A threonine in a loop between two helices lay at the centre of the site studied here, with both chains of an antibody Fv gathered around it. The target was a C_GCAxxG_C_C family protein from Geobacteraceae. All structures and outcomes were computed, with changes in binding judged from a model's assessment of the interface and never measured.

Target sequence: MSRIQAEQLALAHSESGLHCAESVASAITKLFCPDQAGIVCRMATGFGGGLAGSRQEACGALTGGVLAIGLLCGRTTPEQDRETAYRISTAYRERFMARFGASICQTLRDGFTTDDTRTACRSLTAEAAGMLYDLLQEHGYAVNRF

Starting Fv: VH: EVQLQQSGPVLVKPGASVKISCKASGYTFTKGNIHWVRQSNGKSLEWIGRINPKNDSTSYKHNFKDKASLTVDKSSSTAYMELHSLTSEDSAVYYCARRSLDYWGQGTTLTVSS VL: QAVVTQESALTTSPGETVTLTCRSSTGTLIRAYYINWVQEKPDHLFTGLIAGTKKRVPGVPARFSGSLIGDKAALTITGAQTEDEAIYFCALGMIFGMVFGGGTKLTVL

The two are predicted to dock like this:
Amino acid sequence: MSRIQAEQLALAHSESGLHCAESVASAITKLFCPDQAGIVCRMATGFGGGLAGSRQEACGALTGGVLAIGLLCGRTTPEQDRETAYRISTAYRERFMARFGASICQTLRDGFTTDDTRTACRSLTAEAAGMLYDLLQEHGYAVNRF
Amino acid sequence: EVQLQQSGPVLVKPGASVKISCKASGYTFTKGNIHWVRQSNGKSLEWIGRINPKNDSTSYKHNFKDKASLTVDKSSSTAYMELHSLTSEDSAVYYCARRSLDYWGQGTTLTVSS
Amino acid sequence: QAVVTQESALTTSPGETVTLTCRSSTGTLIRAYYINWVQEKPDHLFTGLIAGTKKRVPGVPARFSGSLIGDKAALTITGAQTEDEAIYFCALGMIFGMVFGGGTKLTVL
Repeated sequence: MSRIQAEQLALAHSESGLHCAESVASAITKLFCPDQAGIVCRMATGFGGGLAGSRQEACGALTGGVLAIGLLCGRTTPEQDRETAYRISTAYRERFMARFGASICQTLRDGFTTDDTRTACRSLTAEAAGMLYDLLQEHGYAVNRF
Repeated sequence: EVQLQQSGPVLVKPGASVKISCKASGYTFTKGNIHWVRQSNGKSLEWIGRINPKNDSTSYKHNFKDKASLTVDKSSSTAYMELHSLTSEDSAVYYCARRSLDYWGQGTTLTVSS
Repeated sequence: QAVVTQESALTTSPGETVTLTCRSSTGTLIRAYYINWVQEKPDHLFTGLIAGTKKRVPGVPARFSGSLIGDKAALTITGAQTEDEAIYFCALGMIFGMVFGGGTKLTVL
């Protein structure tokens, strides 16, 4: 049920016109840290379409998720813990790779069953948000109720 | 206009392999996937896999991964499905369909009989 | 592991409106699928009707329309004709794969 909320929210963001990175980052941030969702969404814009629409770099669903992880457990000084963000980001990438088989935008698109790659990207974006939701819950992060 | 012409019916013995062809005309062959689907007697349609003629990218339903091999020949605008290690359970009508399943081949009846 | 469910049979009369439905057993996000509707007429003649939820394939009569109704995909035939007697399959296009429903036999009497 709760994973489905993340999927539905990311899908709704994608349907409204946001890119995959914006959609995942915003969906996760609205659930776990809603006051920061707007800022994270703006930071995610350039990662869309495999970095600025090039399709040659990492999928925006992956990079947008890593932005959200950074918001929740990132650092601002070298003395602060880096390893929590690395551990969660590594686990997210591993689940992403296990499910989708690639991380590069064009490689993912080449593997889609449908010729409507926009619909396929939206579905992938929703699933990725669900994966990250589950992962954050497993690492003890709670949905913000207020 | 758009046509997908499949090769004729095939009768083979168990253990054989067969190669079914699907010749496309009336559109740009490299634009969009070719899907392969089978229909067994008394059963619904079952998706086998697809191939993208532009880059030869394939994906298969997992139970067909070792049963089917999909290829294309761009110069003849023809897609091929090779089926391996046939058993009587593989007897069915096999179809190719393009893109969003908008145009279908006429079907190829495969009979695997001892 | 999706199972796609359709009505097994429906009966209508010429001129009536009939709606065929398609749902996934696992999908709460039916709108995330690329949904196709395909017609099978006698002698295994397959024709695409709807490609991508509501986009009619060129040449398909306007009486055929696709839509989403709640958690289901729908094919509506407005003003059914005797020639519409056929088996109708929905196909749910996933990111990596496709699943067909069992088909609905439509009888027009």

Numbering runs sequentially along each chain. Binder residues are marked heavy or light, and all others belong to the target. At the start, the threonine, T113, and its loop from F112 to D116 met heavy CDR-H1 and CDR-H2 together with light CDR-L1 and CDR-L3. The light chain also reached the helices bearing L11, E15, F100 and S123. Each candidate was made from the running best and compared with it.

The first candidate carried heavy H35→G, in CDR-H1, and computed binding went down sharply. The histidine had rested against T113, whereas the glycine variant could not be placed on the target with confidence. Removing the ring may have left a cavity beside the threonine, and the edit was discarded.

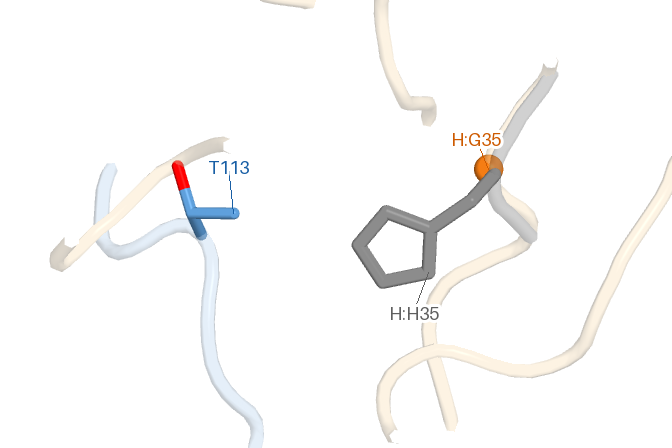
Heavy H35→G beside target T113, with the variant laid onto the earlier pose, the old side chain in gray, the new in orange and target residues in blue. In every panel, a dashed line is a polar contact in that particular model; a bond that most other predictions lack is treated as absent in the text.

Heavy H35→N also brought a large fall in computed binding. Again the model found no reliable arrangement for the complex. Asparagine can mimic some of the hydrogen bonding of histidine, so the two results suggested that the size or shape of the ring mattered near T113. The starting design remained the running best.

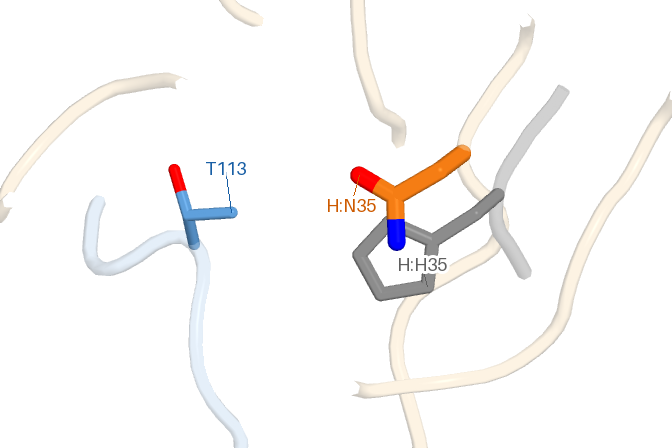
Heavy H35→N near target T113.

With light G93→A, in CDR-L3, computed binding went up greatly. The glycine had made no consistent contact, and the alanine only grazed T113 and T114. Elsewhere, heavy R50 gained a hydrogen bond to the D110 backbone, and light A32 settled against L11 and S123. Since alanine restricts backbone motion, it may have steadied the loop and improved the fit of its neighbours. This candidate became the running best.

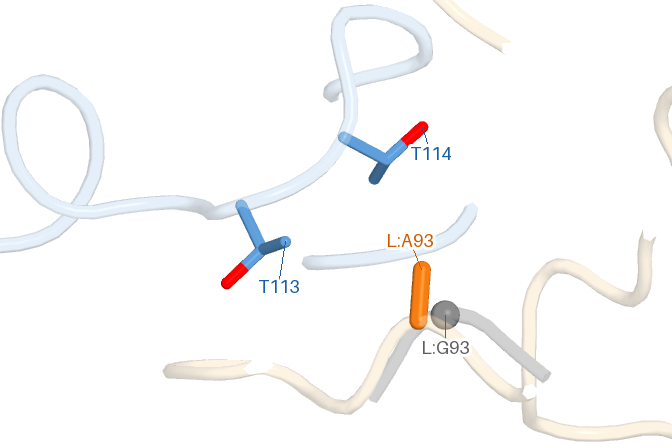
Light G93→A with target T113 and T114.

Light I95→V, in the same loop, left computed binding about level. Valine kept the isoleucine's backbone hydrogen bonding to T113 and its contacts with F100, F112, S123 and L124. It no longer reached E127, while light F96 picked up L108. The extra carbon of isoleucine appeared dispensable, but the edit was not adopted.

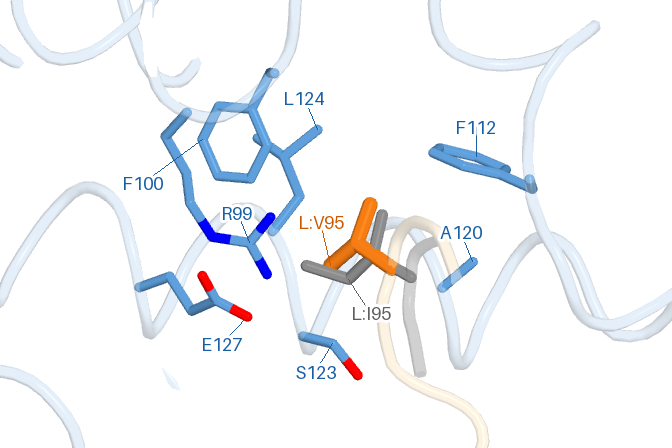
Light I95→V among target F100, F112, S123, L124 and E127.

After heavy R50→L, in CDR-H2, computed binding hardly moved. A hydrogen bond to the D110 backbone gave way to nonpolar contact with T113. Light Y33 and light M94 gained hydrogen bonds to E127 and T113, respectively, but heavy N33 lost one to D115, and heavy H35 and light A32 also gave up contacts. These changes may have cancelled, and the arginine was retained.

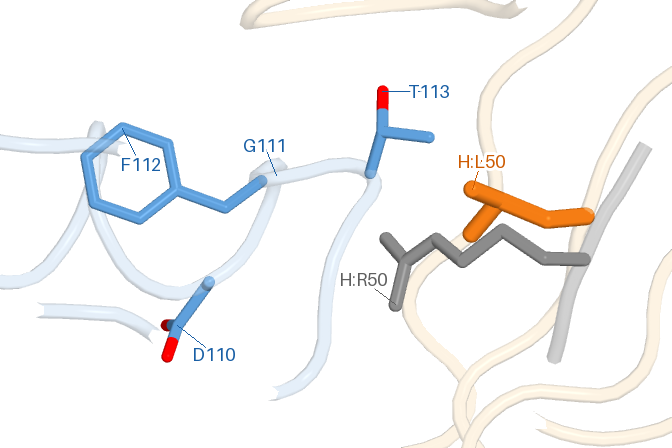
Heavy R50→L beside the target segment from D110 to T113.

Light Y33→N, in CDR-L1, made no appreciable difference to computed binding. Both side chains merely skimmed T119 and S123, which suggested that the ring had contributed little. Light M94 gained a backbone hydrogen bond to T113, light L29 lost contact with Q8, and the running best stood.

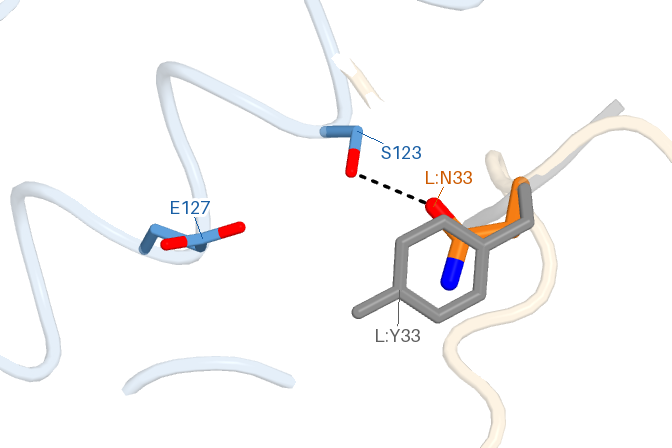
Light Y33→N with target S123 and E127.

One position along, light Y34→H likewise held computed binding steady. The tyrosine had lain against T114, D116 and T119. The smaller histidine ring lost T114, kept D116 and T119, and formed a hydrogen bond to the latter. Either polar aromatic seemed to suit this polar surface, and the tyrosine stayed.

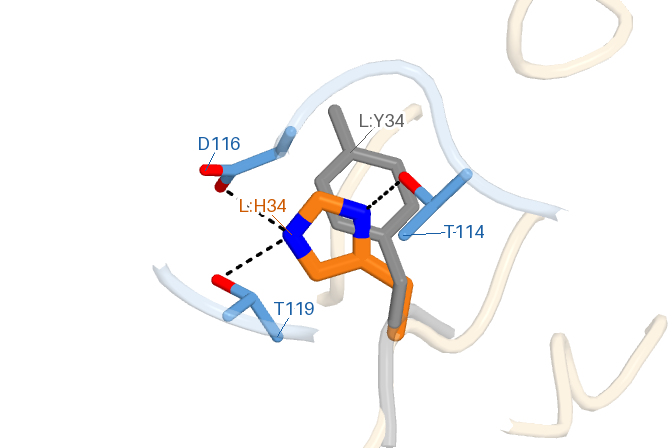
Light Y34→H facing target T114, D116 and T119.

Light T28→I, also in CDR-L1, gave essentially unchanged computed binding. The threonine had only brushed I4 and Q8, and the isoleucine made no lasting contact, so the added hydrophobic surface probably had nothing to cover. As with the preceding edit, light Y33 gained a hydrogen bond to E127 and light M94 one to T113, without net benefit. The edit was set aside.

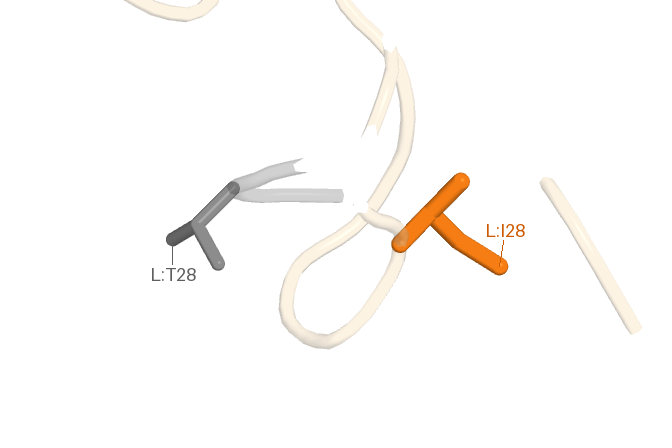
Light T28→I, with the old binder laid onto the new pose and no target residue close enough to be drawn.

The next candidate carried light A32→R, in CDR-L1, and computed binding went up. Like the alanine, the arginine touched L11 and S123, and it still hydrogen-bonded to S123, though no longer through its backbone. It also formed a salt bridge with E127, from which light I95 withdrew. A long cationic side chain plausibly suited a surface where leucine lay near acidic residues. The edit was carried forward.

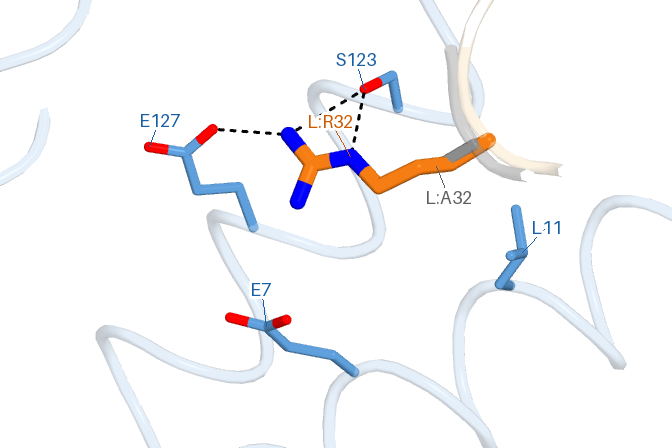
Light A32→R among target E7, L11, S123 and E127.

Light I95→T produced no clear shift in computed binding. Threonine preserved the backbone pairing with T113 and the contacts with F112 and L124, exchanged S123 for A120, and added hydrogen bonds to the backbones of A120 and L124. Together with the valine result, this suggested that a β-branched side chain sufficed, whether polar or not. The running best kept its isoleucine.

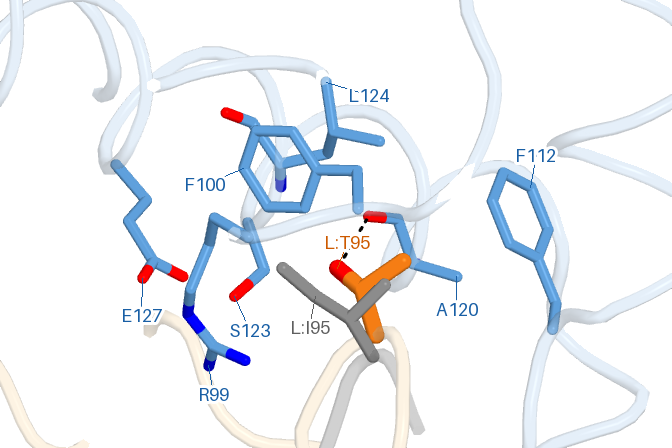
Light I95→T with target F112, A120, S123 and L124.

When light F96→P was introduced in CDR-L3, computed binding went down steeply. The phenylalanine had nestled against F100, G111 and F112, and with proline the position of the binder became uncertain. Proline both removed the aromatic ring and constrained the backbone next to the pairing with T113, and either effect could have been responsible. The edit was dropped.

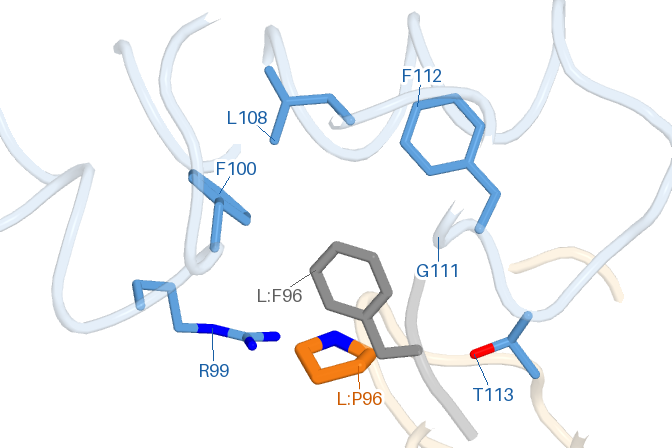
Light F96→P near target F100, G111, F112 and T113.

Heavy R99→L, in CDR-H3, left computed binding much as it was. Each residue made only glancing contact with D115. The arginine had formed no salt bridge there, which may explain why its charge could be spared. This candidate was not taken further.

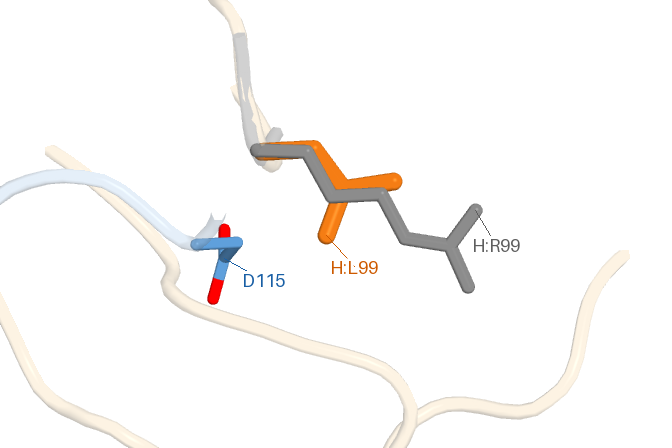
Heavy R99→L near target D115.

Heavy N33→D in CDR-H1 was combined with heavy S57→N in CDR-H2, and computed binding went down. Heavy N33 had hydrogen-bonded to D115 and the T113 backbone, whereas aspartate lost these bonds and brought a negative charge close to D115. At heavy position 57, a hydrogen bond to the D110 backbone became a simple contact with that residue. Charge repulsion was a plausible cause, although the effects of the edits could not be separated. Neither was kept.

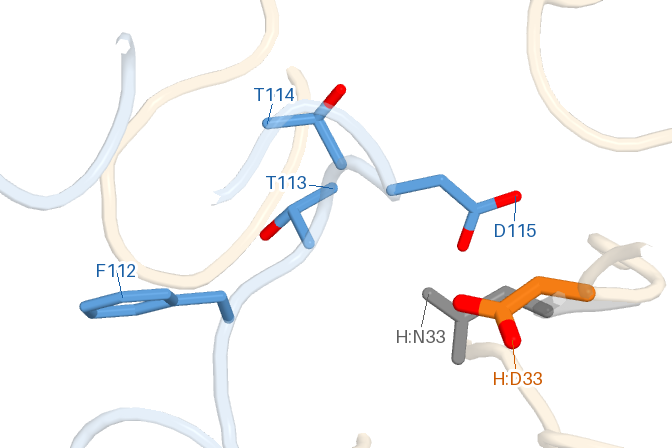
Heavy N33→D beside target T113, T114 and D115.

Heavy N33→L, made alone, sent computed binding up. Leucine gave up the asparagine's side-chain hydrogen bonds but kept the backbone bond to D115 and lay against T114 and D115. Heavy W47, in the framework, and light A93 now met T113, and heavy R50 gained a hydrogen bond to the F112 backbone. A close, uncharged fit against this loop apparently counted for more than the lost polar bonds. This became the running best.

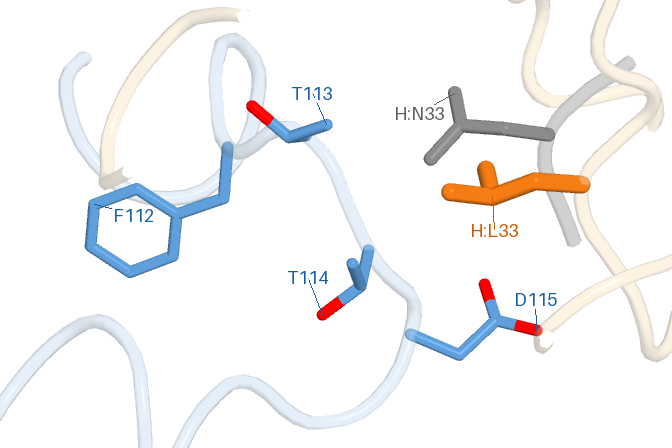
Heavy N33→L against the target loop from F112 to D115.

Pairing heavy R50→L with light L29→F, in CDR-L1, drove computed binding far down. Heavy L50 touched T113 but could not replace the arginine's hydrogen bonds to the D110 and F112 backbones. Light F29 contacted I4 and E7 where the leucine had met E7 and Q8, and heavy W47 and light A93 both lost T113. Because heavy R50→L had been neutral earlier, the bulkier phenylalanine was a suspect, but the arginine had since acquired its bond to F112 and may have become more important. Both edits were rejected.

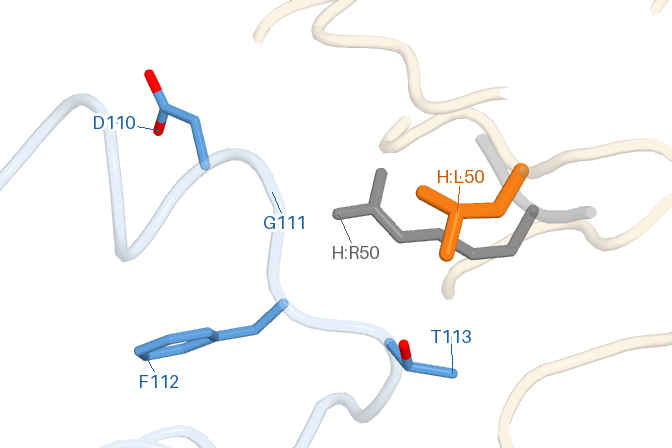
Heavy R50→L with target D110, G111, F112 and T113.

With light R31→Y, in CDR-L1, computed binding went down. The arginine had lain along L11 and formed a salt bridge with E15. Tyrosine kept L11, touched Q8 and hydrogen-bonded to E7, but left E15 behind. Light L29 lost its contacts with E7 and Q8, and light R32 came near the like-charged R3. The new contacts seemed a poor exchange for the salt bridge, and the arginine was kept.

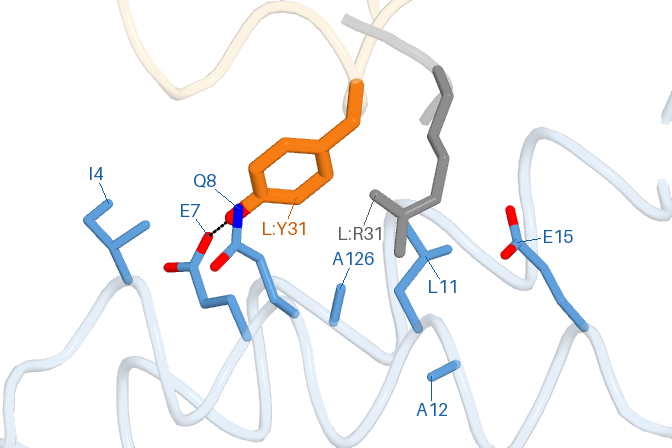
Light R31→Y among target E7, Q8, L11 and E15.

Light M94→Y and light G97→V were made together in CDR-L3, and computed binding went up. Both original residues had formed backbone hydrogen bonds to T113, and these were lost. The tyrosine instead lay against S123 and E127 and hydrogen-bonded to the glutamate, while the valine just reached T113. Heavy L33 and heavy R50 closed on T113 as heavy H35 moved out of contact. The tyrosine offered the more obvious explanation, but neither edit was tested alone. Both were retained.

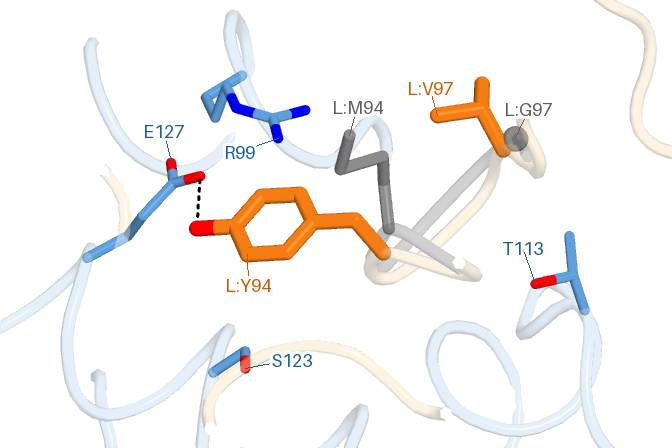
Light M94→Y and light G97→V with target T113, S123 and E127.

This candidate was the best overall, combining heavy N33→L with light A32→R, G93→A, M94→Y and G97→V. Its computed binding was far above that of the starting design, and its interface was predicted with confidence.

Final Fv: VH: EVQLQQSGPVLVKPGASVKISCKASGYTFTKGLIHWVRQSNGKSLEWIGRINPKNDSTSYKHNFKDKASLTVDKSSSTAYMELHSLTSEDSAVYYCARRSLDYWGQGTTLTVSS VL: QAVVTQESALTTSPGETVTLTCRSSTGTLIRRYYINWVQEKPDHLFTGLIAGTKKRVPGVPARFSGSLIGDKAALTITGAQTEDEAIYFCALAYIFVMVFGGGTKLTVL

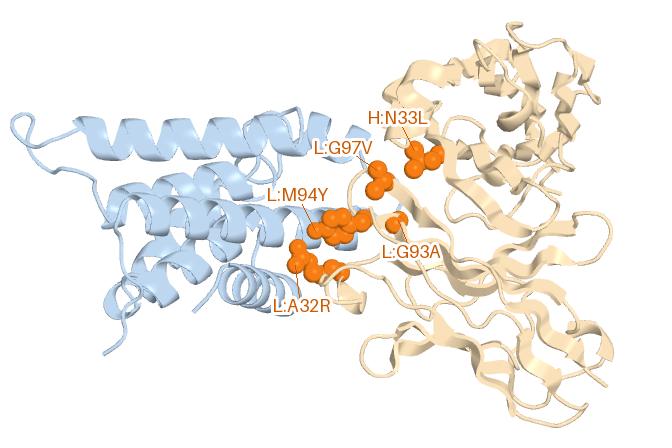
The final complex, with the target in pale blue, the binder in pale orange and side chains that differ from the start as orange spheres.

Taken together, the predictions favored a binder that enclosed T113 and engaged the backbone around it. In the best design, light I95 paired with that backbone, heavy R50 hydrogen-bonded to the backbone from D110 to F112, and an uncharged leucine at heavy position 33 covered T113 to D115. Alanine was strongly preferred to glycine at light position 93. The patch formed by F100, G111 and F112 was served by aromatic light F96, while light position 95 accepted each β-branched residue tried.

On the helices, the predictions favored arginines at light positions 31 and 32, lying over L11 and reaching acidic residues. Light R31 paired with E15, and light R32 with E127 at first and E7 in the best design. Tyrosine at light position 94, tested only alongside light V97, supplied a hydrogen bond to E127. They argued against glycine or asparagine at heavy position 35, proline at light position 96 and loss of the salt bridge to E15. Less certainly, since the evidence came from paired edits, they disfavored an acidic side chain beside D115 and the combination of light F29 with heavy L50.